# Fitting a nanobody to the helices of prefoldin subunit alpha

A surface rich in charged and polar side chains poses a chemical problem: water already satisfies those groups, so a binder must compensate for the water it displaces. The site on prefoldin subunit alpha was such a surface, with aspartates and glutamates lying along helices among glutamines, basic residues and a few aliphatic side chains.

Target sequence: MSYSLYQFNGFGELLKYLDSQIESLQKTLEQLEQRYEAVKVRAEKMREIERVLEELMGEKLSPLNEVDYMGLKLVINARAIDELAVLEETIESQRDILDSLVNVRDAIQKLSEHLQGYDGIPILVQLVNGVPVRILLKETE

Starting nanobody: QVQLVESGGGLVQAGGSLRLSCAASGSTSRIIRMGWYRQAPGKQRELVAAIFKFGSIDYADSVKGRFTLSRDNAKNTVYLQMNSLKPEDTAVYYCNVGLTRQYWGQGTQVTVSS

The predicted pose of the binder on its target:
Amino acid sequence: MSYSLYQFNGFGELLKYLDSQIESLQKTLEQLEQRYEAVKVRAEKMREIERVLEELMGEKLSPLNEVDYMGLKLVINARAIDELAVLEETIESQRDILDSLVNVRDAIQKLSEHLQGYDGIPILVQLVNGVPVRILLKETE
Amino acid sequence: QVQLVESGGGLVQAGGSLRLSCAASGSTSRIIRMGWYRQAPGKQRELVAAIFKFGSIDYADSVKGRFTLSRDNAKNTVYLQMNSLKPEDTAVYYCNVGLTRQYWGQGTQVTVSS
């Protein structure tokens, strides 16, 4: 988990920041989805060949090709199916973050309509993996 | 669920203009991004123009100054005005609507003859 603490001059600035983050993440997801489809075609071809060879040889052809170096996993001679699995995991994680960002952004906009006295007043925002989880409002006199 | 209806493609001479439209229906309140991509034969699909819910608009460098994207929020429709068309603009143009997932139209052919 990655914690961040940023200061914004009111909810308007926070909303502009979140809008930028949502746009950037959606662009990234679109690119990942395009790559996923391209890799999927390659993976389907290779799986077909591997199935035939496994039937002829009577055993699995895909031994473990992953090594661990100081917590970093290296996949040696990575195949299209290995890339596809990583893309699926990455896309799923990024979709969850995007969904959270959109939901929180909508909540913050609704909140800002009810807290207009804080417009232009500095606020502190705690984020986890880029998603706001806590907003610190200055006490009013 | 979002459903997309594209229109406005066709054949035009270089230097001419076309206007594409894409109407979205269904669960449109959660749309983050609407726009157009294009794909020429043998090439990857590439962004042409996209408008975000919050107002920003991105254009591909190759179309800046020639293409204008606009949105009618009441109709959930985006329009791509394409001016000063060139033969290299020839492609299938796809409407794209982005929520947390992407939705794509069936595509409309734009052909620019010299």

The structures and outcomes here were all predicted by computer, and binding was never measured. Numbering is sequential along each chain and follows no antibody scheme. Residues belong to the binder unless identified as the target's.

At the start, Arg30 in the CDR1 loop formed a salt bridge with target Asp99, and Ile32 lay against target Ile22, Gln26, Leu98 and Val102. CDR2 covered target Asp19, Glu23 and Lys27, while CDR3 reached target Arg95 and Glu30. In each round, a script applied several changes to the best design so far, the current lead.

## Round 1: Positions 52 and 53

Tryptophan in place of Phe52 and tyrosine in place of Lys53 greatly improved predicted binding. In CDR2, Phe52 had rested on target Glu23 and Lys27, whereas the larger Trp52 covered target Glu23 and Gln26. Lys53 had only grazed target Asp106, but Tyr53 hydrogen-bonded to it and leaned on target Val102. Rings that combine broad surfaces with polar groups plausibly suited this mixed patch, though neither change was tested alone. This design became the current lead.

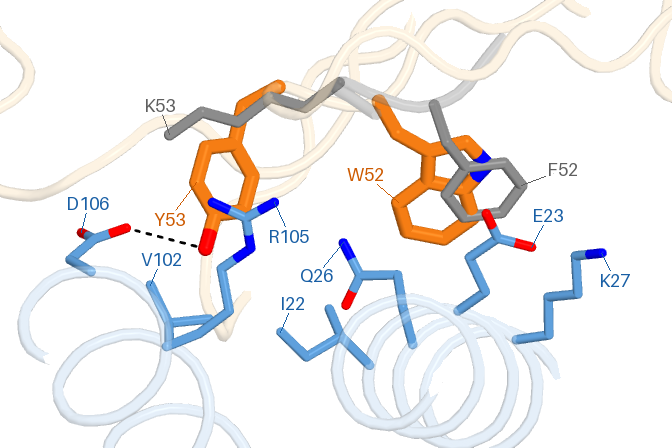
Trp52 and Tyr53 (orange) in place of Phe52 and Lys53 (gray), with target residues including Glu23, Gln26, Val102 and Asp106 (blue). The close-ups each come from a single predicted structure, whose polar contacts are dashed; the text goes by what most predictions agree on, which may be fewer bonds.

## Round 2: Positions 33, 54 and 99

With lysine in place of Arg33, tyrosine in place of Phe54 and aspartate in place of Leu99, predicted binding was essentially unchanged. Lys33 preserved the salt bridge to target Glu30, and binder Asp99 kept the backbone hydrogen bond to target Gln26. Tyr54 added hydrogen bonds to the target's Glu23 and Asp19 backbone, but Asp58 lost its salt bridge to target Lys27. Gains and losses may have cancelled, and the current lead stayed.

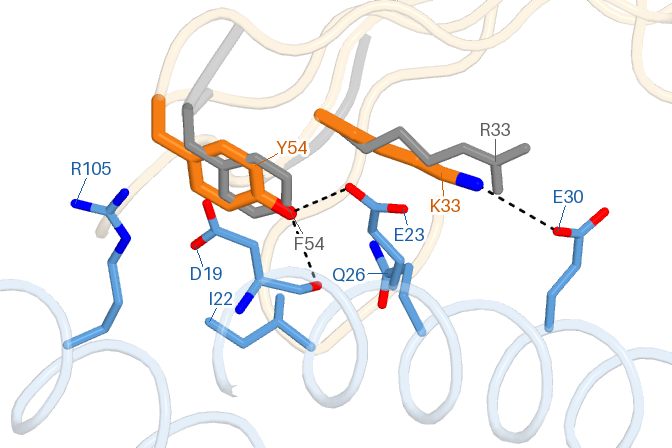
Tyr54 and Lys33 in place of Phe54 and Arg33, with target Asp19, Glu23 and Glu30.

## Round 3: Positions 30, 54 and 98

Serine in place of Arg30, tyrosine in place of Phe54 and serine in place of Gly98 were expected to hurt badly. In the current lead, Arg30 lay against target Val102 and paired with target Asp106, while the short Ser30 held no lasting contact. Ser98 hydrogen-bonded to target Gln26, but CDR3 lost backbone hydrogen bonds to target Gln26 and Glu33. Since Tyr54 had been tolerated in round 2, the serines were the likelier cause. Nothing was kept.

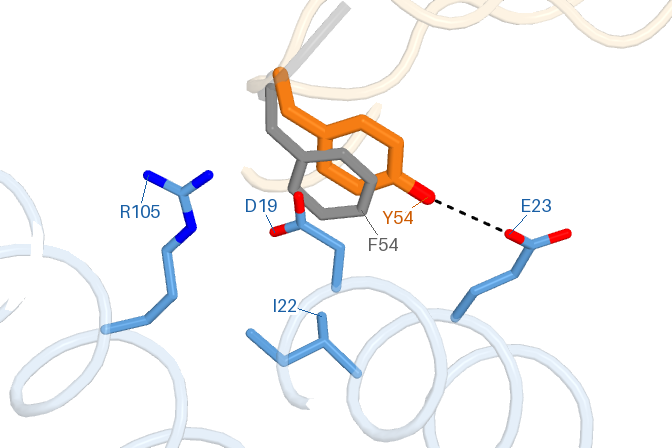
Tyrosine in place of Phe54, with target Asp19, Ile22, Glu23 and Arg105.

## Round 4: Positions 30, 54 and 101

Lysine in place of Arg30, tyrosine in place of Phe54 and aspartate in place of Arg101 sharply reduced predicted binding. Arg101 in CDR3 had rested against target Arg95 despite their like charges, so an acid might have seemed a natural fit. The variant could not be placed reliably on the target, however, leaving no contacts to explain the result. It was dropped.

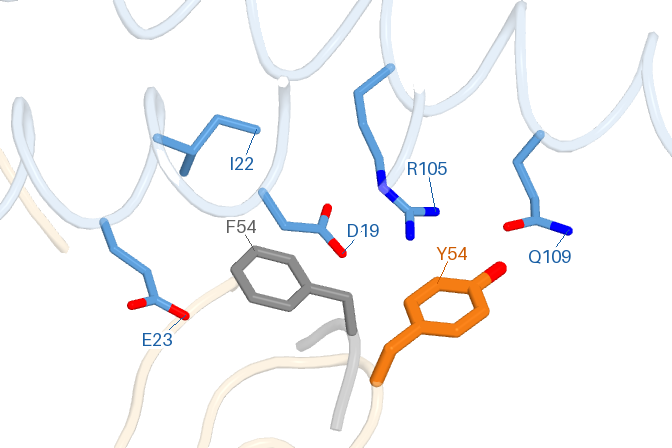
Tyrosine in place of Phe54, overlaid on the earlier pose, with target Asp19, Glu23 and Arg105.

## Round 5: Positions 54 and 102

Tyrosine in place of Phe54 with threonine in place of Gln102 reduced predicted binding. Thr102 retained the backbone hydrogen bond to target Glu33 and added hydrogen bonds to target Gln26 and Glu33, while Tyr54 again bonded to target Asp19 and Glu23. Meanwhile, framework Tyr37 lost its packing against target Glu30, and Asp58 its salt bridge to target Lys27. The new bonds perhaps failed to repay those losses, and the current lead stood.

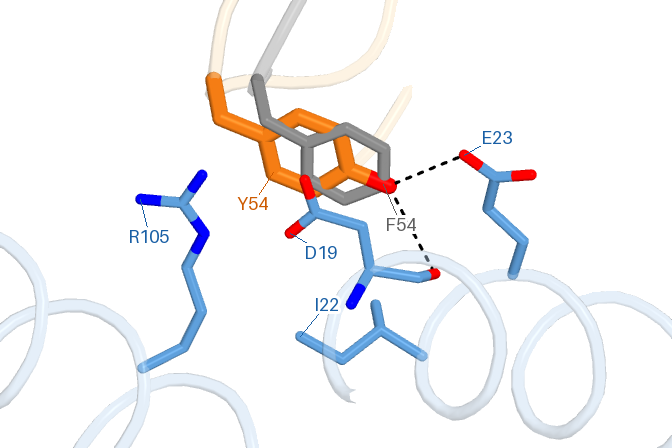
Tyrosine in place of Phe54, with target Asp19, Ile22, Glu23 and Arg105.

## Round 6: Positions 30, 58, 98 and 99

Aspartate in place of Arg30, histidine in place of Asp58, serine in place of Gly98 and proline in place of Leu99 were expected to hurt severely. No dependable complex emerged, and the variant was discarded. Asp30 may have been repelled by target Asp106, the arginine's former partner. Proline may also have distorted a backbone that had hydrogen-bonded to target Gln26.

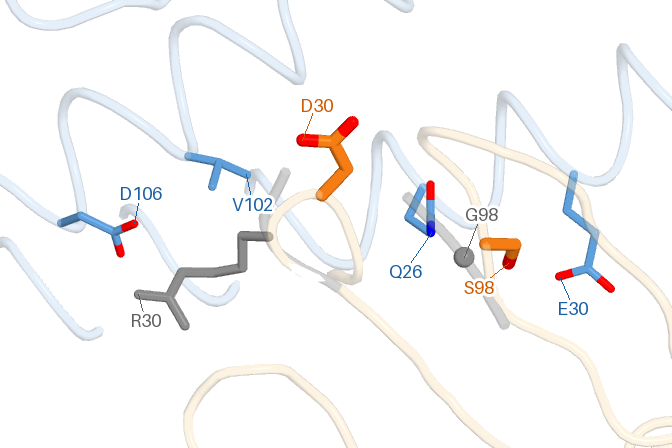
Asp30 and Ser98 in place of Arg30 and Gly98, overlaid on the earlier pose, with target Gln26, Val102 and Asp106.

## Round 7: Positions 32, 53, 98 and 100

With valine in place of Ile32, lysine in place of Tyr53, isoleucine in place of Gly98 and glutamate in place of Thr100, predicted binding was greatly reduced. The variant's placement was uncertain, and it was not kept. Thr100 had touched target Asp99, an unfavorable neighbor for glutamate, and shortening Ile32 may have loosened its fit against target Leu98 and Val102.

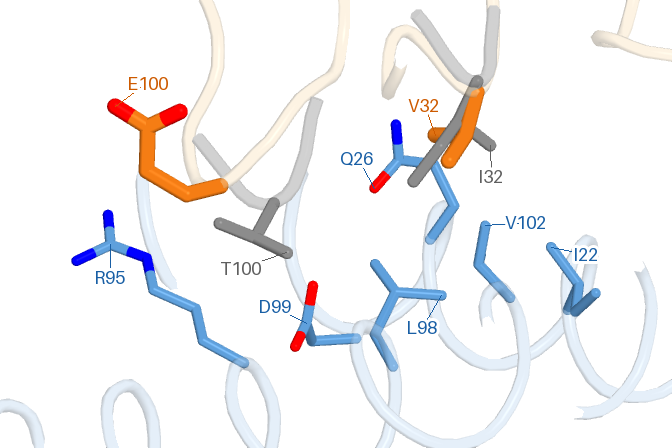
Glu100 and Val32 in place of Thr100 and Ile32, overlaid on the earlier pose, with target Leu98, Asp99 and Val102.

## Round 8: Positions 52, 53 and 54

Phenylalanine in place of both Trp52 and Tyr53, with isoleucine in place of Phe54, strongly reduced predicted binding. The rejected variant found no convincing position on the target. Phe53 lacked the hydroxyl for the hydrogen bond to target Asp106, and the other side chains shrank, suggesting that hydrophobicity alone was insufficient in CDR2.

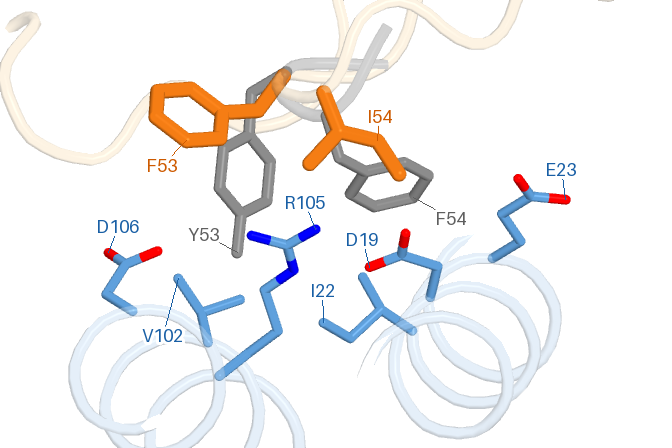
Ile54 and Phe53 in place of Phe54 and Tyr53, overlaid on the earlier pose, with target Ile22, Val102 and Asp106.

## Round 9: Positions 54, 56, 98 and 101

Tyrosine in place of Phe54, proline in place of Ser56, alanine in place of Gly98 and tyrosine in place of Arg101 were expected to hurt greatly. Ser56 and Gly98 had hardly met the target, so a distorted CDR2 or the loss of Arg101's contact with target Arg95 was a possible cause. The modelled complex was too uncertain to tell, and the current lead remained.

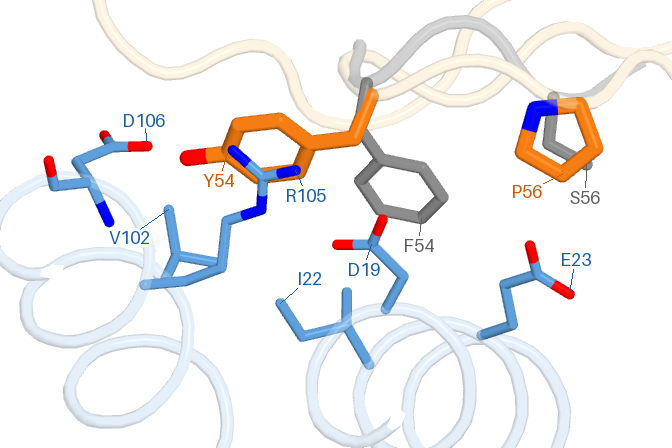
Tyr54 and Pro56 in place of Phe54 and Ser56, overlaid on the earlier pose, with target Asp19, Ile22 and Glu23.

## Round 10: Positions 30, 54 and 101

Histidine in place of both Arg30 and Phe54, with glutamate in place of Arg101, left predicted binding much reduced. No reliable arrangement was found, and nothing was carried forward. Histidine, being mostly neutral, probably replaced arginine poorly opposite target Asp106. As in round 4, an acid at position 101 accompanied a large loss without being isolated as its cause.

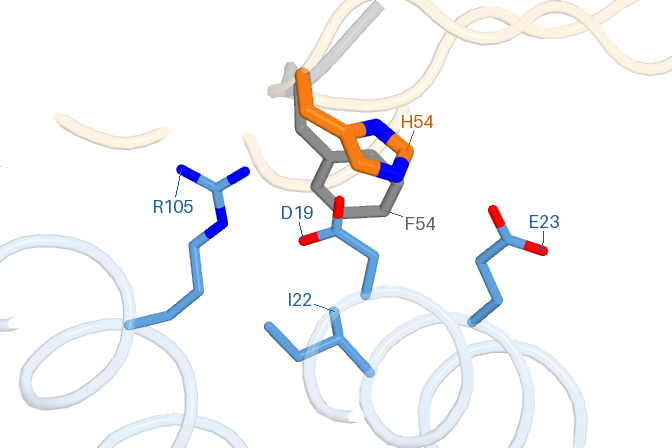
Histidine in place of Phe54, overlaid on the earlier pose, with target Asp19, Ile22 and Glu23.

## Round 11: Positions 30, 53, 100 and 102

Histidine in place of Arg30, arginine in place of Tyr53, glutamine in place of Thr100 and histidine in place of Gln102 sharply reduced predicted binding. The old side chains had gripped target Val102 and Asp106 at one end of the site and target Arg95 and Glu33 at the other. Disturbing both ends may have been too much, although the new contacts could not be trusted. The variant was set aside.

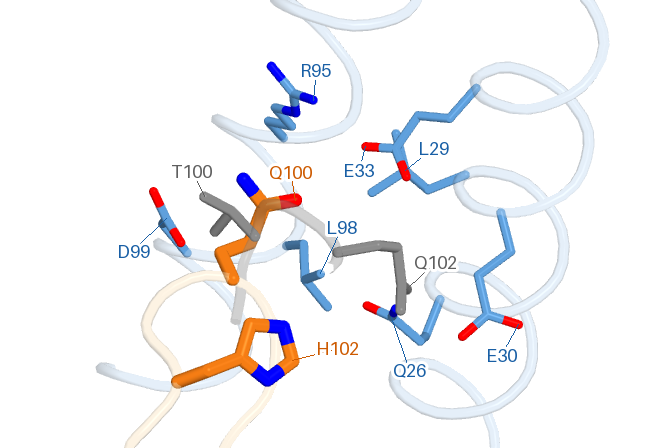
Gln100 and His102 in place of Thr100 and Gln102, with target Glu33, Arg95 and Asp99.

## Round 12: Positions 33, 53, 54 and 101

Tyrosine in place of Arg33, phenylalanine in place of Tyr53, leucine in place of Phe54 and glycine in place of Arg101 were expected to hurt badly. The variant lacked a well-defined placement and was dropped. It had given up the charge that paired with target Glu30 and the hydroxyl facing target Asp106, plausibly leaving these acids poorly compensated.

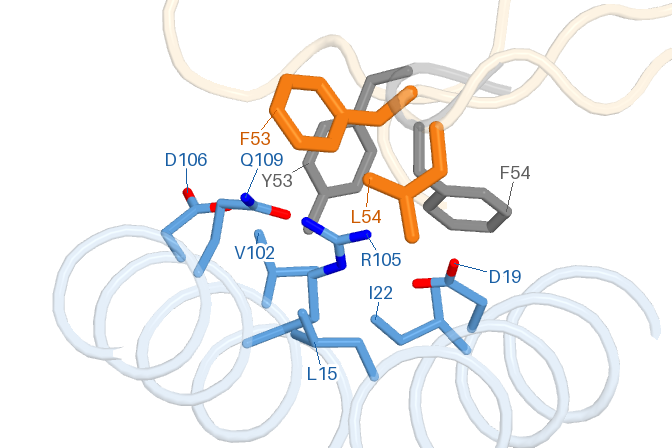
Phe53 and Leu54 in place of Tyr53 and Phe54, overlaid on the earlier pose, with target Asp19, Val102 and Asp106.

## Round 13: Positions 53, 54, 98 and 101

With leucine in place of Tyr53, glycine in place of both Phe54 and Arg101, and serine in place of Gly98, predicted binding was reduced. The binder shifted, taking position 53 from target Val102 and Asp106 to target Asp19 and Arg105. The glycines and Ser98 made little or no contact, and Tyr37 let go of target Glu30. New packing by Ile32 against target Ile22 and Gln26 apparently fell short of compensating, and the current lead stayed.

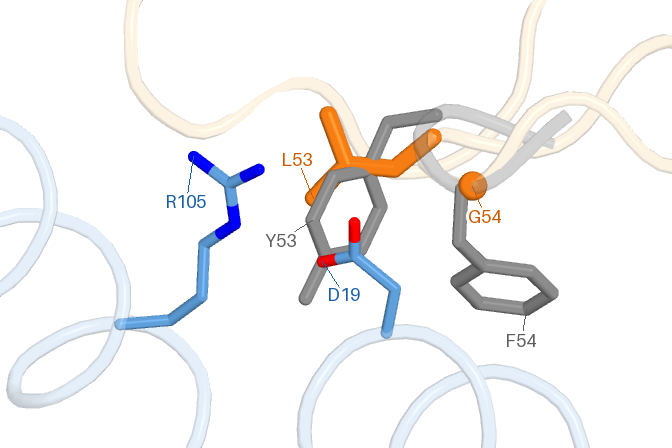
Leu53 and Gly54 in place of Tyr53 and Phe54, with the old binder overlaid on the new pose beside target Asp19 and Arg105.

## Round 14: Positions 32, 33, 53 and 54

Phenylalanine in place of Ile32, tyrosine in place of Arg33 and leucine in place of both Tyr53 and Phe54 greatly reduced predicted binding. Phe32 may have crowded target Leu98 and Val102, while Tyr33 and Leu53 could not reproduce the salt bridge to target Glu30 or the hydrogen bond to target Asp106. Without a credible complex, these remained inferences. The changes were discarded.

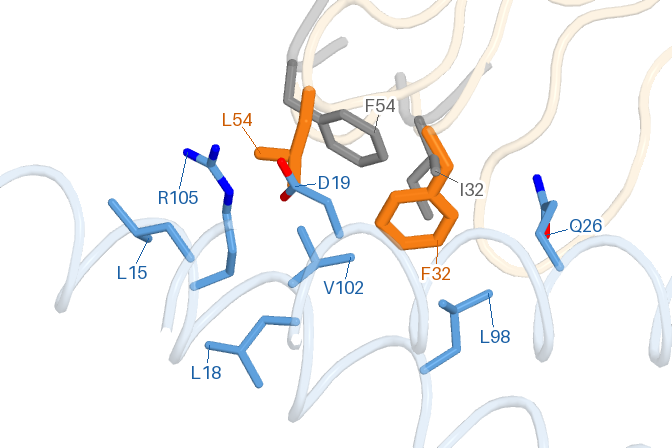
Leu54 and Phe32 in place of Phe54 and Ile32, overlaid on the earlier pose, with target Asp19, Leu98 and Val102.

## Round 15: Positions 33, 54, 98 and 102

Lysine in place of Arg33, tyrosine in place of Phe54, alanine in place of Gly98 and threonine in place of Gln102 improved predicted binding. Lys33 kept the salt bridge to target Glu30 and, like Thr102, gained a hydrogen bond to target Gln26. Ala98 set its methyl group against that glutamine, which glycine had scarcely reached. Tyr54 bonded to target Asp19 and Glu23, while Leu99 and Thr100 lost backbone hydrogen bonds to the target.

Each change had appeared earlier without a gain, so the benefit may have come from surrounding target Gln26 jointly. This design became the current lead.

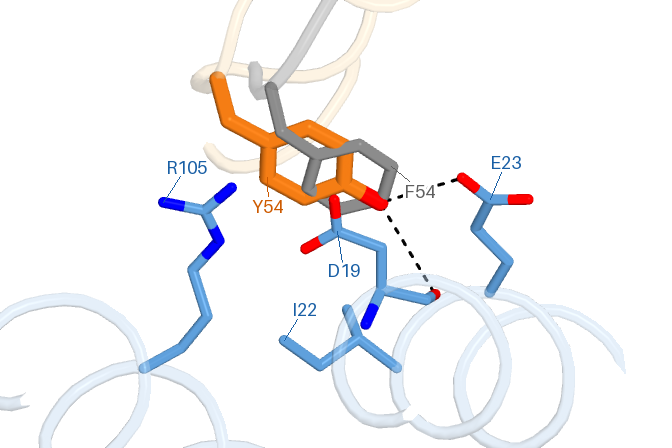
Tyrosine in place of Phe54, with target Asp19, Ile22, Glu23 and Arg105.

## Round 16: Positions 30, 54 and 56

Lysine in place of Arg30, phenylalanine in place of Tyr54 and histidine in place of Ser56 were expected to help. Lys30 lost a hydrogen bond to target Asn103 but still met target Val102 and paired with target Asp106. Phe54 surrendered the tyrosine's hydrogen bonds and regained packing against target Ile22 and Glu23. His56 hydrogen-bonded to target Glu23, which serine had only brushed. Dividing the packing and polar roles between two residues may have suited this patch, and all three changes entered the current lead.

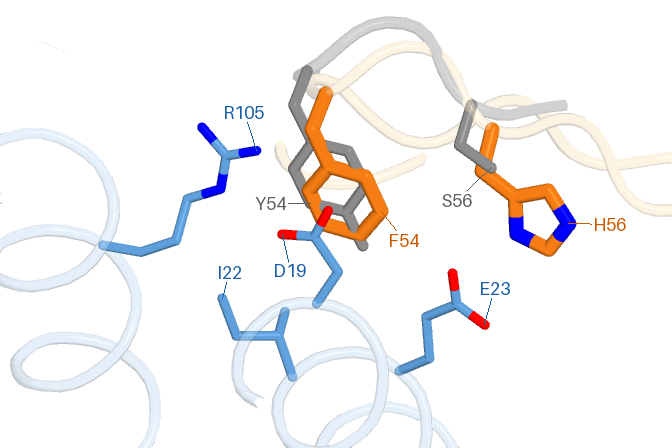
Phe54 and His56 in place of Tyr54 and Ser56, with target Asp19, Ile22 and Glu23.

## Round 17: Positions 52, 100 and 101

With arginine in place of Trp52, glutamine in place of Thr100 and methionine in place of Arg101, predicted binding was greatly reduced. The variant could not be positioned with confidence and was rejected. Flexible arginine perhaps failed to replace the indole's broad cover of target Glu23 and Gln26, though disturbed CDR3 packing against target Arg95 was also possible.

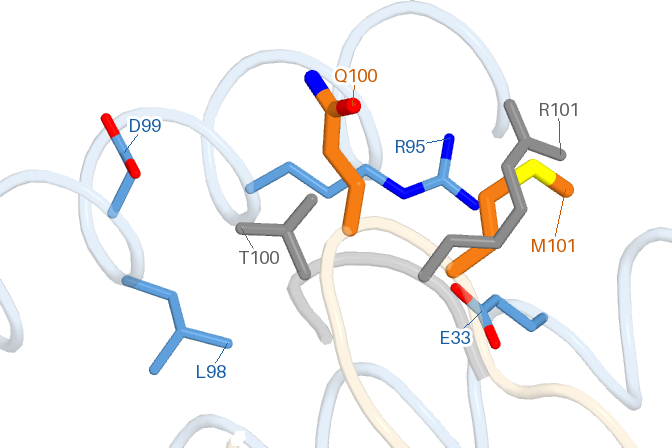
Gln100 and Met101 in place of Thr100 and Arg101, overlaid on the earlier pose, with target Arg95, Leu98 and Asp99.

## Round 18: Positions 53 and 100

Lysine in place of Tyr53 and leucine in place of Thr100 were expected to hurt. Lys53 formed a salt bridge with target Asp106, but the tyrosine's packing disappeared, and Lys30 lost its hold on target Val102 and Asp106. The lysines may have competed for one acid. Leu100 traded packing against target Arg95 for target Leu98 and gained a backbone hydrogen bond to the former, while Thr102 lost its bond to target Gln26. Neither change was kept.

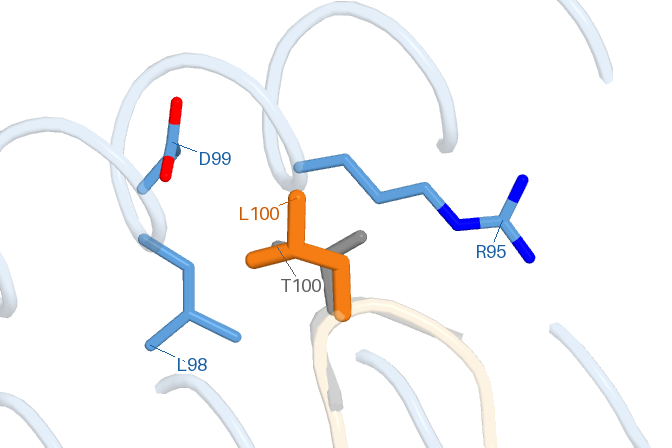
Leucine in place of Thr100, with target Arg95, Leu98 and Asp99.

## What the predictions favored

The best design came from round 16, with predicted binding greatly improved over the start. It carried Trp52 and Tyr53 from round 1, Lys33, Ala98 and Thr102 from round 15, and Lys30 and His56 from round 16, which also restored Phe54.

Final nanobody: QVQLVESGGGLVQAGGSLRLSCAASGSTSKIIKMGWYRQAPGKQRELVAAIWYFGHIDYADSVKGRFTLSRDNAKNTVYLQMNSLKPEDTAVYYCNVALTRTYWGQGTQVTVSS

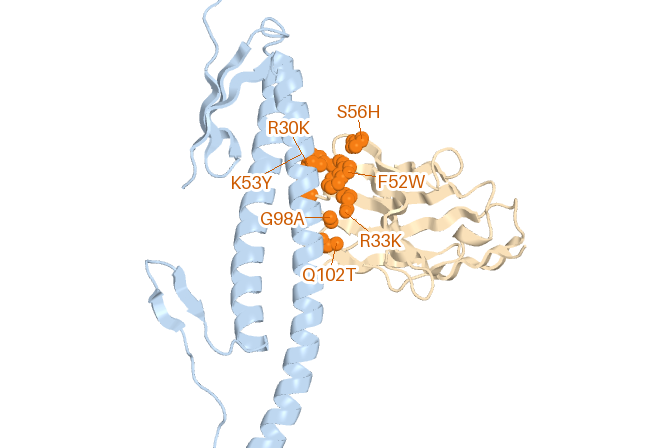
The final complex, with the target pale blue, the binder pale orange and side chains that differ from the start as orange spheres.

Because changes always came in groups, preferences at single positions remained inferences. The predictions favored an aromatic CDR2, with Trp52 over target Glu23 and Gln26, Tyr53 on target Val102 and Asp106, and Phe54 against target Asp19 and Ile22. They favored partners for the target's acids: lysine or arginine at binder positions 30 and 33 for target Asp106 and Glu30, and hydrogen bonds from His56, Tyr37 and Thr102 to target Glu23, Glu30 and Glu33, respectively. Compact side chains completed the fit, with Ile32 on target Leu98 and Val102, Ala98 on target Gln26, and Thr100 on target Arg95 and Asp99.

The predictions disfavored designs that replaced Trp52 or Tyr53, removed the ring at position 54, removed the positive charge at 30 or 33, enlarged Thr100, or put proline at 56 or 99. Every design that replaced Arg101 also fared worse, despite its like-charged neighbor on the target. Overall, they favored polar bonds supported by close packing over charge matching alone.